Interface edits in an antibody Fv designed against an Escherichia coli DUF977 family protein

The target is a DUF977 family protein from Escherichia coli, or possibly one domain of it, with the sequence: MTRAFTPEEREEVKARIVEFVRLSGRETFRQLADKTGVSKTAIRRLSGALAASGDVWLSDCGVFPSEQAYRVWRKTPEKAADPTLIRKLPDGE

The site comprises the N-terminal loop around Arg3 and Phe5, a helical face bearing Glu8, Glu9, Glu11, Glu12 and Arg16, and the helix end and loop from Asp34 to Val38.

The binder is an antibody Fv that starts as: VH: EVQLQQSGAELVRPGASVKLSCTASGFTITGILMHWVKQRPEQGLEWIGRILPAKGWTRYAPKFQDKATITADTSSNTAYLQLSSLTSEDTAVYYCTRLPLFASLEYSYWGQGTTLTVSS VL: DIQMTQTTSSLSASLGDRVTISCRASQDISNYLNWYQQKPDGTVKLLIYYASNLHSGVPSRFSGSGSGTDYSLTISNLEQEDIATYFCQQDNLSSVTFGGGTKVEIK

In silico complex, binder last:
């Protein structure tokens, strides 16, 4: 469905991912694929690269702007009251 | 509001160089591909090239590789187009633009255009 | 490079007419095609992206269709403000190309 990226296009999609994540505070791979128009597989790969460079924080609950943002989100009362949305993570990371 | 504001009209002599500017407001160009497009009177649009400002990475249409130099200054949120060895063929309106990328990146903004006239 | 051909360079139509503008690519571009409107004052605006998606704020009388190599822009009910030149544009891995444009005039 989607064509291959040039290096420049890859970097713009990465920048858009960071922007969406920062504006919303949390994005799933599906949400990012819908917003960027690229495949979920490509989003997973690009988000992995962004996490490796420290530009986002990955979790099984989504993509966050930072680990601190994830920790705040995880402690939100409605998230704490819904055990299906709470994922145990090592403290202090 | 989102805008791309281009520098004013230029009247130059053949053989000179000129540097046109394009300043963005309402968004940061650092991670965004910024494009330049040429339009001669009564003719279509010609893509000159693009830059990714964060990396300084450029691509040019083959026709413009020896004519154009695209740069950017992220601190001033400004992209530049430099044209060298000007001839009458360079007389045109030049646009800076942010073009759509893929199916869901619907953002597109065009500058107002800069008229360049090359005359002896 | 991919060549974009708009075989009609200008057309005249009456207010209220349905106008269709064609654009052909030299190879399959998989709907990575955009349409732009350039008003007589030089102002350029995006109308359609990804072949058929209407850009925010564009009137619903504009629509895009097509696939593969053949694409069309339709104005269902031509209005005075639609006097403009319309360009298709593709984006491949290494370059961008525009069609030659179709100028729309009111009779």
């Amino acid at each position: 469905m989607t064509r291959a990226f040039t290096p420049e296009e890859r970097e713009e999609v990465k920048a858009r991912i960071v922007e969406f994540v920062r504006l919303s505070g949390r994005e799933t791979f599906r949400q990012l694929a819908d917003k960027t128009g690229v495949s979920k597989t490509a989003i997973r790969r690009l988000s992995g690269a962004l996490a490796a460079s420290g530009d986002v924080w990955l979790s099984d609950c989504g993509v966050f702007p930072s680990e601190q943002a994830y920790r705040v989100w995880r402690k939100t009362p409605e998230k704490a009251a819904d055990p299906t949305l709470i994922r145990k993570l090592p403290d202090g990371e | 509001e989102v805008q791309l504001q281009q520098s004013g009209a230029e009247l130059v002599r053949p053989g000179a160089s000129v540097k046109l500017s394009c300043t963005a407001s309402g968004f940061t160009i650092t991670g965004i591909l910024m494009h330049w497009v040429k339009q001669r009177p009564e003719q279509g649009l010609e893509w000159i090239g693009r830059i990714l400002p964060a990396k300084g990475w450029t691509r040019y249409a083959p026709k413009f590789q020896d004519k154009a130099t695209i740069t950017a200054d992220t601190s001033s949120n400004t992209a530049y187009l430099q044209l060298s060895s000007l001839t009458s063929e360079d007389t045109a309106v030049y646009y800076c633009t942010r073009l759509p990328l893929f199916a869901s990146l619907e953002y597109s903004y065009w500058g107002q255009g800069t008229t360049l006239t090359v005359s002896s | 490079d991919i060549q974009m051909t708009q075989t009609t360079s200008s057309l005249s139509a009456s207010l209220g007419d349905r106008v269709t503008i064609s654009c052909r690519a030299s190879q399959d571009i998989s709907n990575y095609l955009n349409w732009y409107q350039q008003k007589p004052d030089g102002t350029v605006k995006l109308l359609i992206y990804y072949a058929s998606n209407l850009h925010s704020g564009v009137p619903s009388r504009f629509s895009g269709s097509g696939s593969g190599t053949d694409y069309s822009l339709t104005i269902s009910n031509l209005e005075q403000e639609d006097i403009a030149t319309y360009f298709c544009q593709q984006d491949n891995l290494s370059s961008v190309t525009f069609g030659g444009g179709t100028k729309v005039e009111i009779k």

Binder residues carry the prefix H: (heavy chain) or L: (light chain), and unprefixed residues belong to the target. Numbering is sequential along each chain. Every structure and binding effect described here is computed, not measured. Each candidate is compared with the parent sequence, the best design up to that point.

The first candidate carries H:F102L in CDR-H3, and predicted affinity falls. H:Phe102 rests against Arg3, Phe5, Glu9 and Val38, whereas the leucine variant cannot be placed reliably. A smaller, non-aromatic side chain probably fills this partly hydrophobic patch less well.

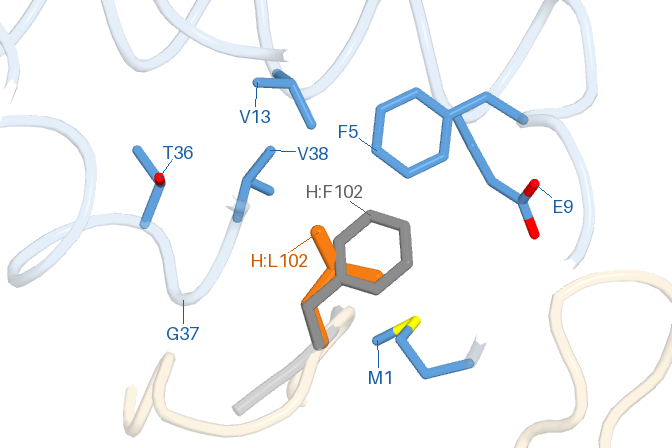
H:F102L is shown near Phe5, Glu9 and Val38, with the old side chain gray, the new one orange and target residues blue. These views use one predicted model apiece and draw its polar contacts as dashes; the description keeps to bonds found in a majority of the models.

Combining H:I32F in CDR-H1 with H:R50A in CDR-H2 improves predicted binding. H:Ile32 contacts only Glu12, while the larger phenylalanine extends along the helix to Ala15, Arg16 and Glu19 as well. H:Ala50 gives up the arginine's hydrogen bond to Thr6 and salt bridge with Glu8. Elsewhere, H:Phe102 reaches Thr2, and H:Leu105 gains packing and a backbone-to-backbone hydrogen bond with Lys35. The added contacts plausibly outweigh the losses, although the edits are not separated. Both enter the parent sequence.

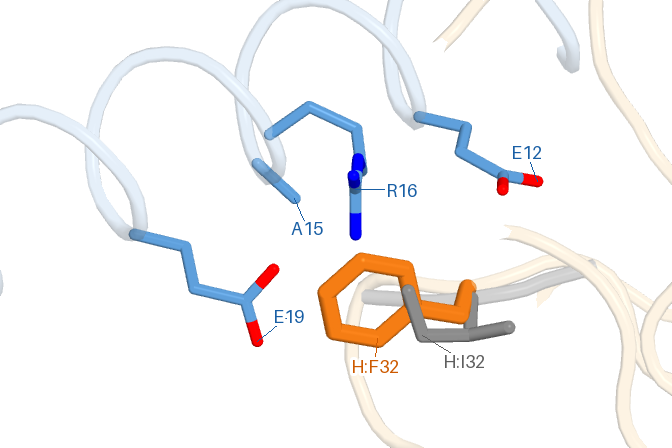
H:I32F is shown beside Glu12, Ala15, Arg16 and Glu19.

With H:A103R in CDR-H3, predicted binding is reduced. H:Ala103 only grazes Thr36 and Gly37, and the variant's binding mode is uncertain, so the contacts do not explain the loss.

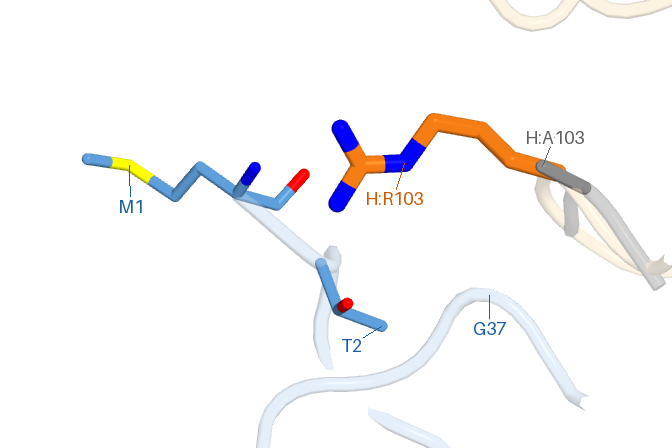
H:A103R is shown with Met1, Thr2 and Gly37.

The next candidate pairs H:L101E in CDR-H3 with L:Y32L in CDR-L1, and predicted affinity falls sharply. H:Leu101 lies against Glu9 and Glu12, while L:Tyr32 contacts Arg3 and hydrogen-bonds to its backbone. No dependable complex emerges. Repulsion between glutamates and removal of the tyrosine hydroxyl could each contribute.

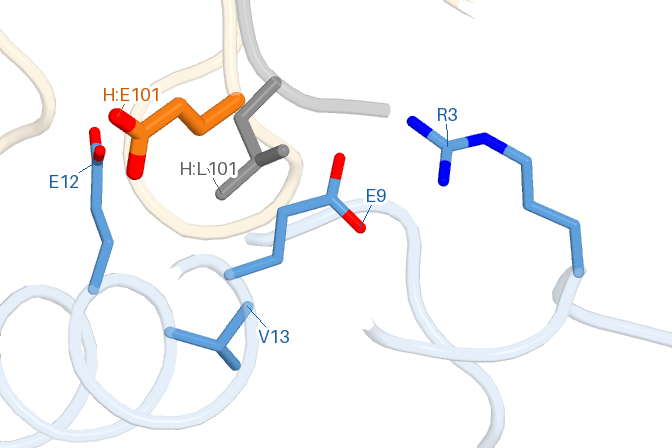
H:L101E is overlaid on the parent pose near Glu9 and Glu12.

L:Y32W alone lowers predicted affinity and leaves the pose unresolved. Tryptophan is aromatic but bulkier and has no hydroxyl, suggesting that the fit against Arg3 and its backbone requires more than a ring.

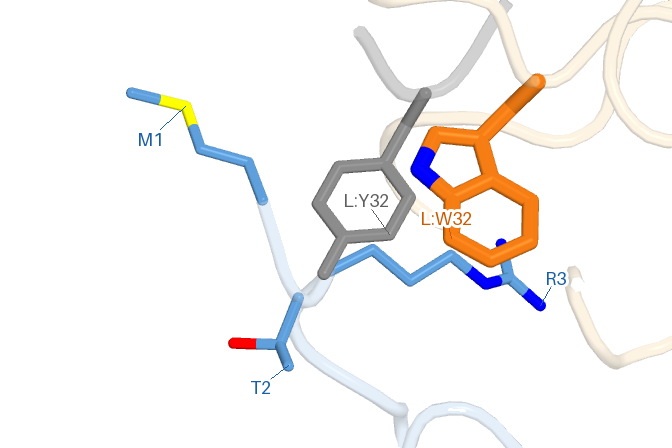
L:Y32W is shown with Met1, Thr2 and Arg3.

When H:L33N in CDR-H1 accompanies H:F102W, predicted binding is greatly reduced. H:Leu33 contacts Glu8 and hydrogen-bonds through its backbone to Glu12, and H:Phe102 sits among Thr2, Arg3, Phe5, Val13 and Val38. The new contacts are uncertain, but asparagine may weaken packing and tryptophan may overfill the patch.

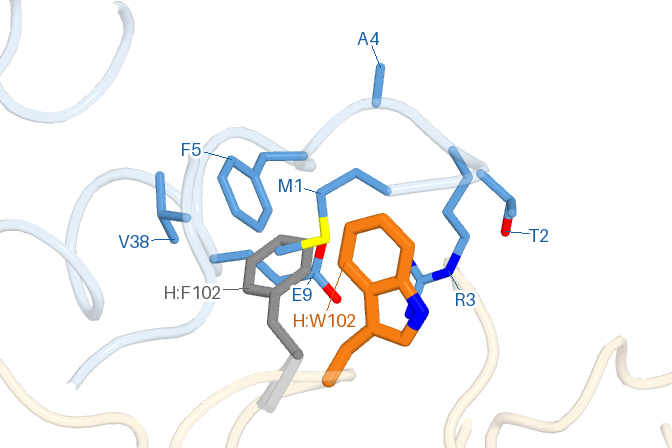
H:F102W is shown near Arg3, Phe5, Glu9 and Val38.

L:S94D in CDR-L3 produces a large fall in predicted affinity. L:Ser94 has no persistent target contact, and the variant has no reliable pose, so the contacts offer no explanation. An added negative charge facing an acidic site is one possible cause.

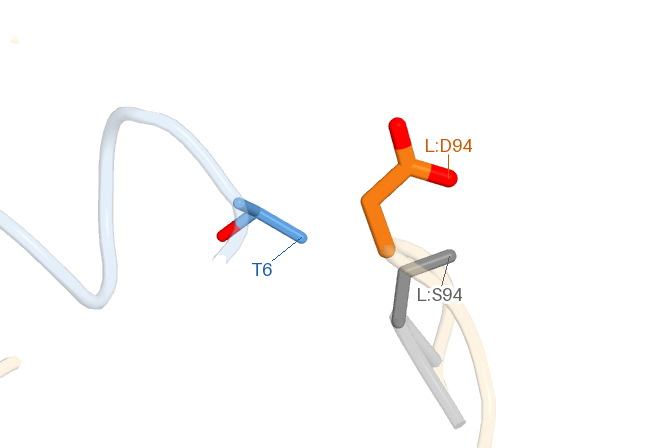
L:S94D is shown with Thr6.

Predicted binding for the candidate with H:R59F in CDR-H2 and L:D91I in CDR-L3 is much reduced. H:Arg59 forms a salt bridge with Glu8, and L:Asp91 forms a salt bridge and a backbone hydrogen bond with Arg3. Neither hydrophobic replacement can pair with a charge, which probably matters, although the variant's geometry is undetermined.

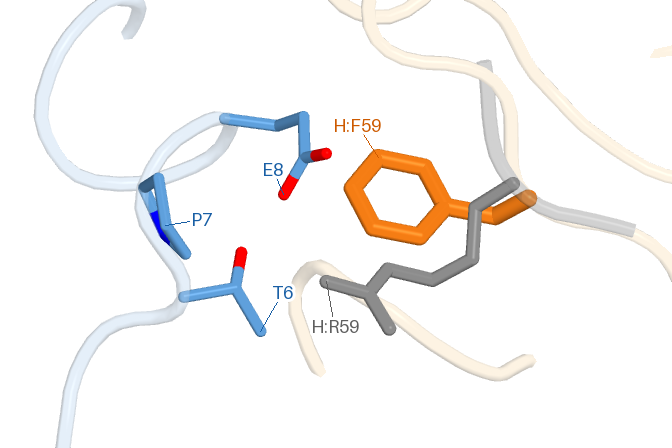
H:R59F is overlaid on the parent pose beside Thr6, Pro7 and Glu8.

With H:G31D in CDR-H1 and H:F102S, predicted affinity falls steeply, and no trustworthy pose results. H:Gly31 lightly touches Glu11, Glu12 and Ala15, so aspartate there may meet repulsion. Serine is also likely too small and polar to replace the H:Phe102 ring against Phe5, Val13 and Val38.

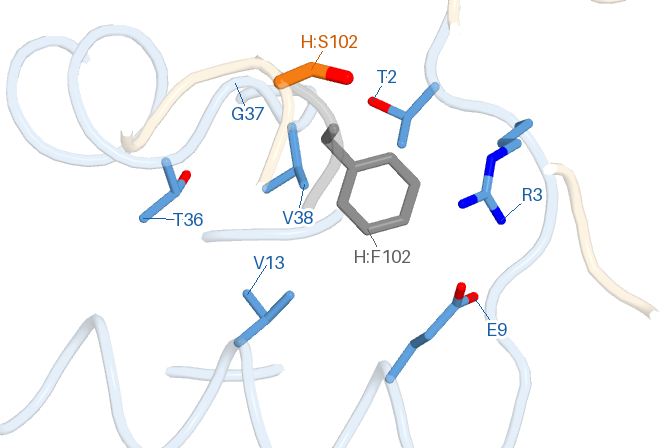
H:F102S is overlaid on the parent pose near Arg3, Val13 and Val38.

H:L52F in CDR-H2 raises predicted affinity. H:Leu52 contacts Glu11, whereas phenylalanine spans Glu11 and Glu12, presumably covering the nonpolar stems of both side chains. The interface also shifts: H:Arg59 gains packing against Thr6 and Glu8, and H:Glu106 against Arg16. Meanwhile, H:Phe32 loses its packing with Glu12 and Ala15, and H:Ser104 loses a hydrogen bond to Arg16. The edit is carried forward.

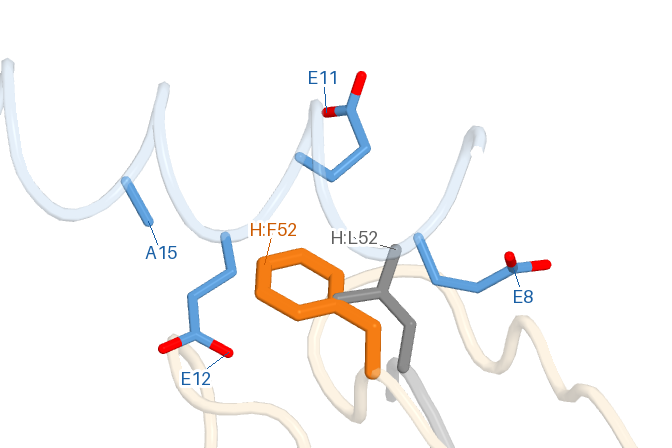
H:L52F is shown beside Glu8, Glu11, Glu12 and Ala15.

Pairing H:F102L with L:N92V in CDR-L3 strongly reduces predicted binding, and the complex is poorly defined. L:Asn92 only brushes Arg3 in this parent sequence, while H:Phe102 is packed extensively. Loss of the ring is a likely contributor, given its earlier effect alone, but the valine may add a cost.

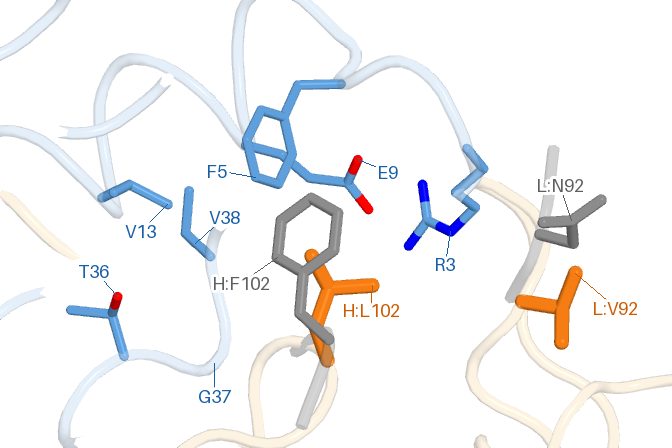
The H:F102L and L:N92V candidate is shown with Arg3, Phe5, Val13 and Val38.

For H:K55I in CDR-H2 together with L:L93Q in CDR-L3, predicted affinity is far lower. H:Lys55 lies against Glu11, and L:Leu93 makes marginal contact with Arg3. Removing a positive charge beside the acidic helix may be unfavorable, but there is no reliable structure, and neither edit is tested alone.

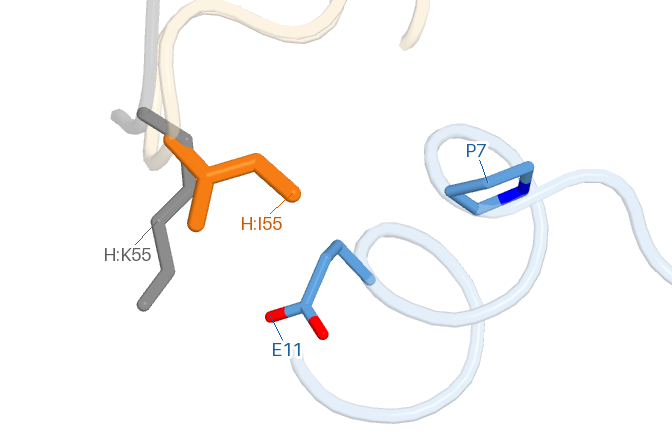
H:K55I is overlaid on the parent pose near Pro7 and Glu11.

The reversion H:F32I, combined with H:A103R, reduces predicted binding. H:Phe32 rests on Arg16, whereas isoleucine scarcely reaches Glu12. H:Arg103 replaces the alanine's faint contacts with packing against Gly37 and a hydrogen bond to its backbone, but the backbone bond between H:Leu105 and Lys35 disappears. The new contacts apparently fail to offset those lost.

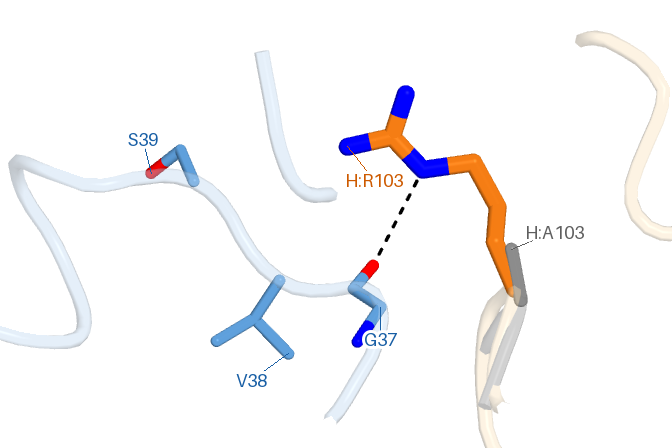
H:A103R is shown with Gly37, Val38 and Ser39.

With H:T30S in CDR-H1 and the reversion H:A50R, predicted affinity rises. Neither H:Thr30 nor H:Ser30 steadily contacts the target, nor does H:Ala50. The restored H:Arg50 hydrogen-bonds to Thr6 and forms packing contacts and salt bridges with both Glu8 and Glu9. This charge pairing is a plausible explanation, though an indirect effect of the serine cannot be excluded. Both edits join the parent sequence.

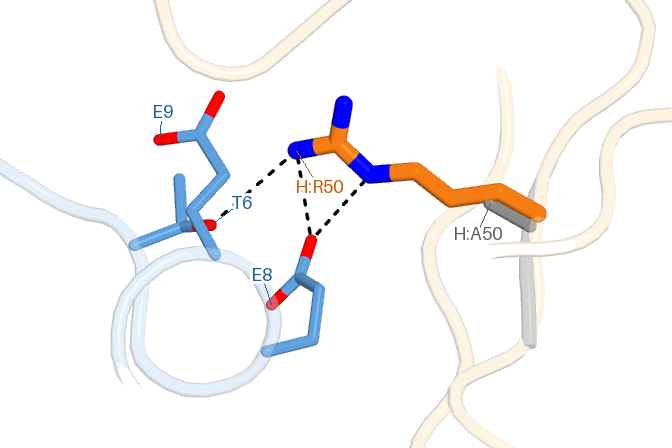
H:A50R is shown beside Thr6, Glu8 and Glu9.

H:F102L is tested alone in this parent sequence, and predicted binding is greatly reduced. Here the phenylalanine contacts Thr2, Arg3, Phe5, Glu9, Val13 and Val38, and the leucine variant again lacks a dependable pose. Hydrophobicity alone appears insufficient, and the ring's size and shape probably matter.

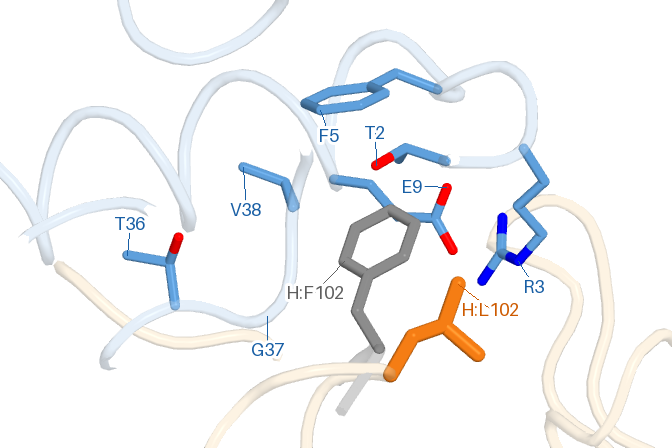
H:F102L is overlaid on the parent pose near Arg3, Phe5, Glu9 and Val38.

The combination of H:L101G and L:Y32R lowers predicted affinity sharply and leaves the binding mode unclear. Glycine has no side chain to replace the leucine against Glu9 and Glu12, and it may loosen the loop. Arginine would bring a like charge next to Arg3, where the tyrosine supplies packing and a hydrogen bond.

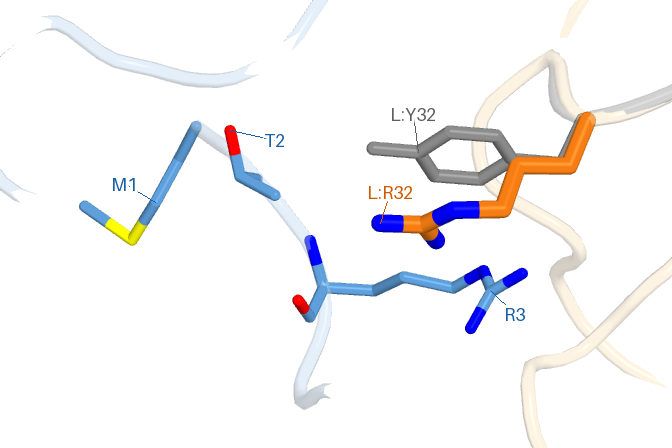
L:Y32R is overlaid on the parent pose with Met1, Thr2 and Arg3.

After L:N92L, predicted affinity falls. L:Asn92 now has packing and a backbone hydrogen bond with Arg3, and leucine retains both. However, L:Tyr32 loses its hydrogen bond to the Arg3 backbone, which suggests that the edit disturbs a neighboring interaction.

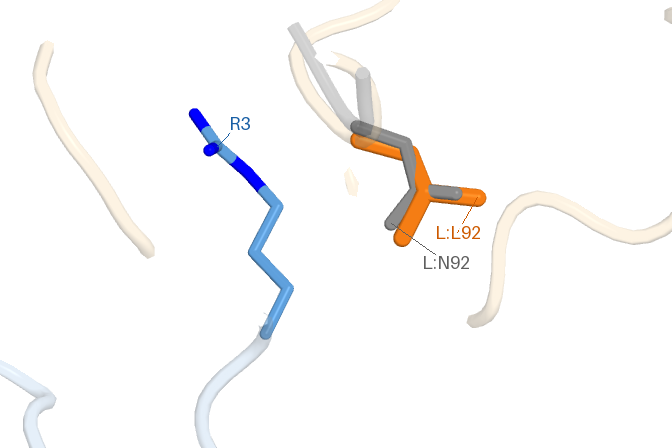
L:N92L is shown beside Arg3.

With H:W57K in CDR-H2 and H:F102L, predicted binding is much reduced, and the new contacts cannot be assigned. H:Trp57 covers Pro7, Glu8 and Glu11 with a broad ring that lysine lacks, despite its complementary charge. Because H:F102L alone already causes a large fall, the lysine's own effect is unknown.

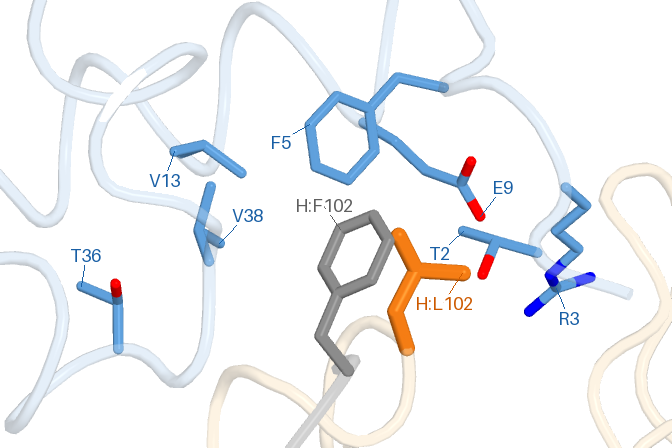
H:F102L is shown among Arg3, Phe5, Val13 and Val38.

The best design overall differs from the start by H:T30S, H:I32F and H:L52F, with H:Arg50 restored. Its predicted binding is far better than that of the starting design, and its interface is modelled with confidence.

Its sequence is: VH: EVQLQQSGAELVRPGASVKLSCTASGFTISGFLMHWVKQRPEQGLEWIGRIFPAKGWTRYAPKFQDKATITADTSSNTAYLQLSSLTSEDTAVYYCTRLPLFASLEYSYWGQGTTLTVSS VL: DIQMTQTTSSLSASLGDRVTISCRASQDISNYLNWYQQKPDGTVKLLIYYASNLHSGVPSRFSGSGSGTDYSLTISNLEQEDIATYFCQQDNLSSVTFGGGTKVEIK

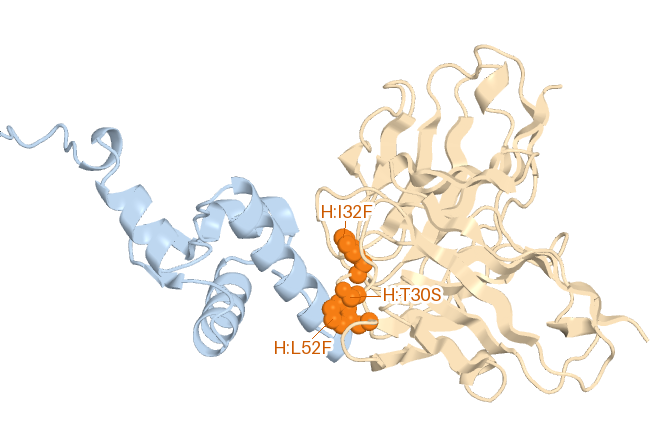
The whole final complex is shown with the target pale blue, the binder pale orange and side chains that differ from the start as orange spheres.

Against this target, the predictions favor phenylalanine at H:102, where it bridges the N-terminal loop, the helix and Val38. Along the acidic helix they favor broad packing surfaces, particularly H:Phe52 and, on evidence from paired edits, H:Phe32. The best model also keeps H:Leu33, H:Trp57 and H:Leu101 against the glutamates, with positive charge from H:Arg50, H:Lys55 and H:Arg59, although none of these is tested alone. On the light chain, the preferred arrangement holds Arg3 with L:Tyr32, the acidic L:Asp91 and the polar L:Asn92.

The predictions disfavor leucine at H:102 or L:92, tryptophan at L:32, arginine at H:103 and aspartate at L:94. More broadly, every candidate that replaces H:Phe102 or L:Tyr32, or introduces an acidic side chain, has lower predicted affinity, though many of these also carry a second edit.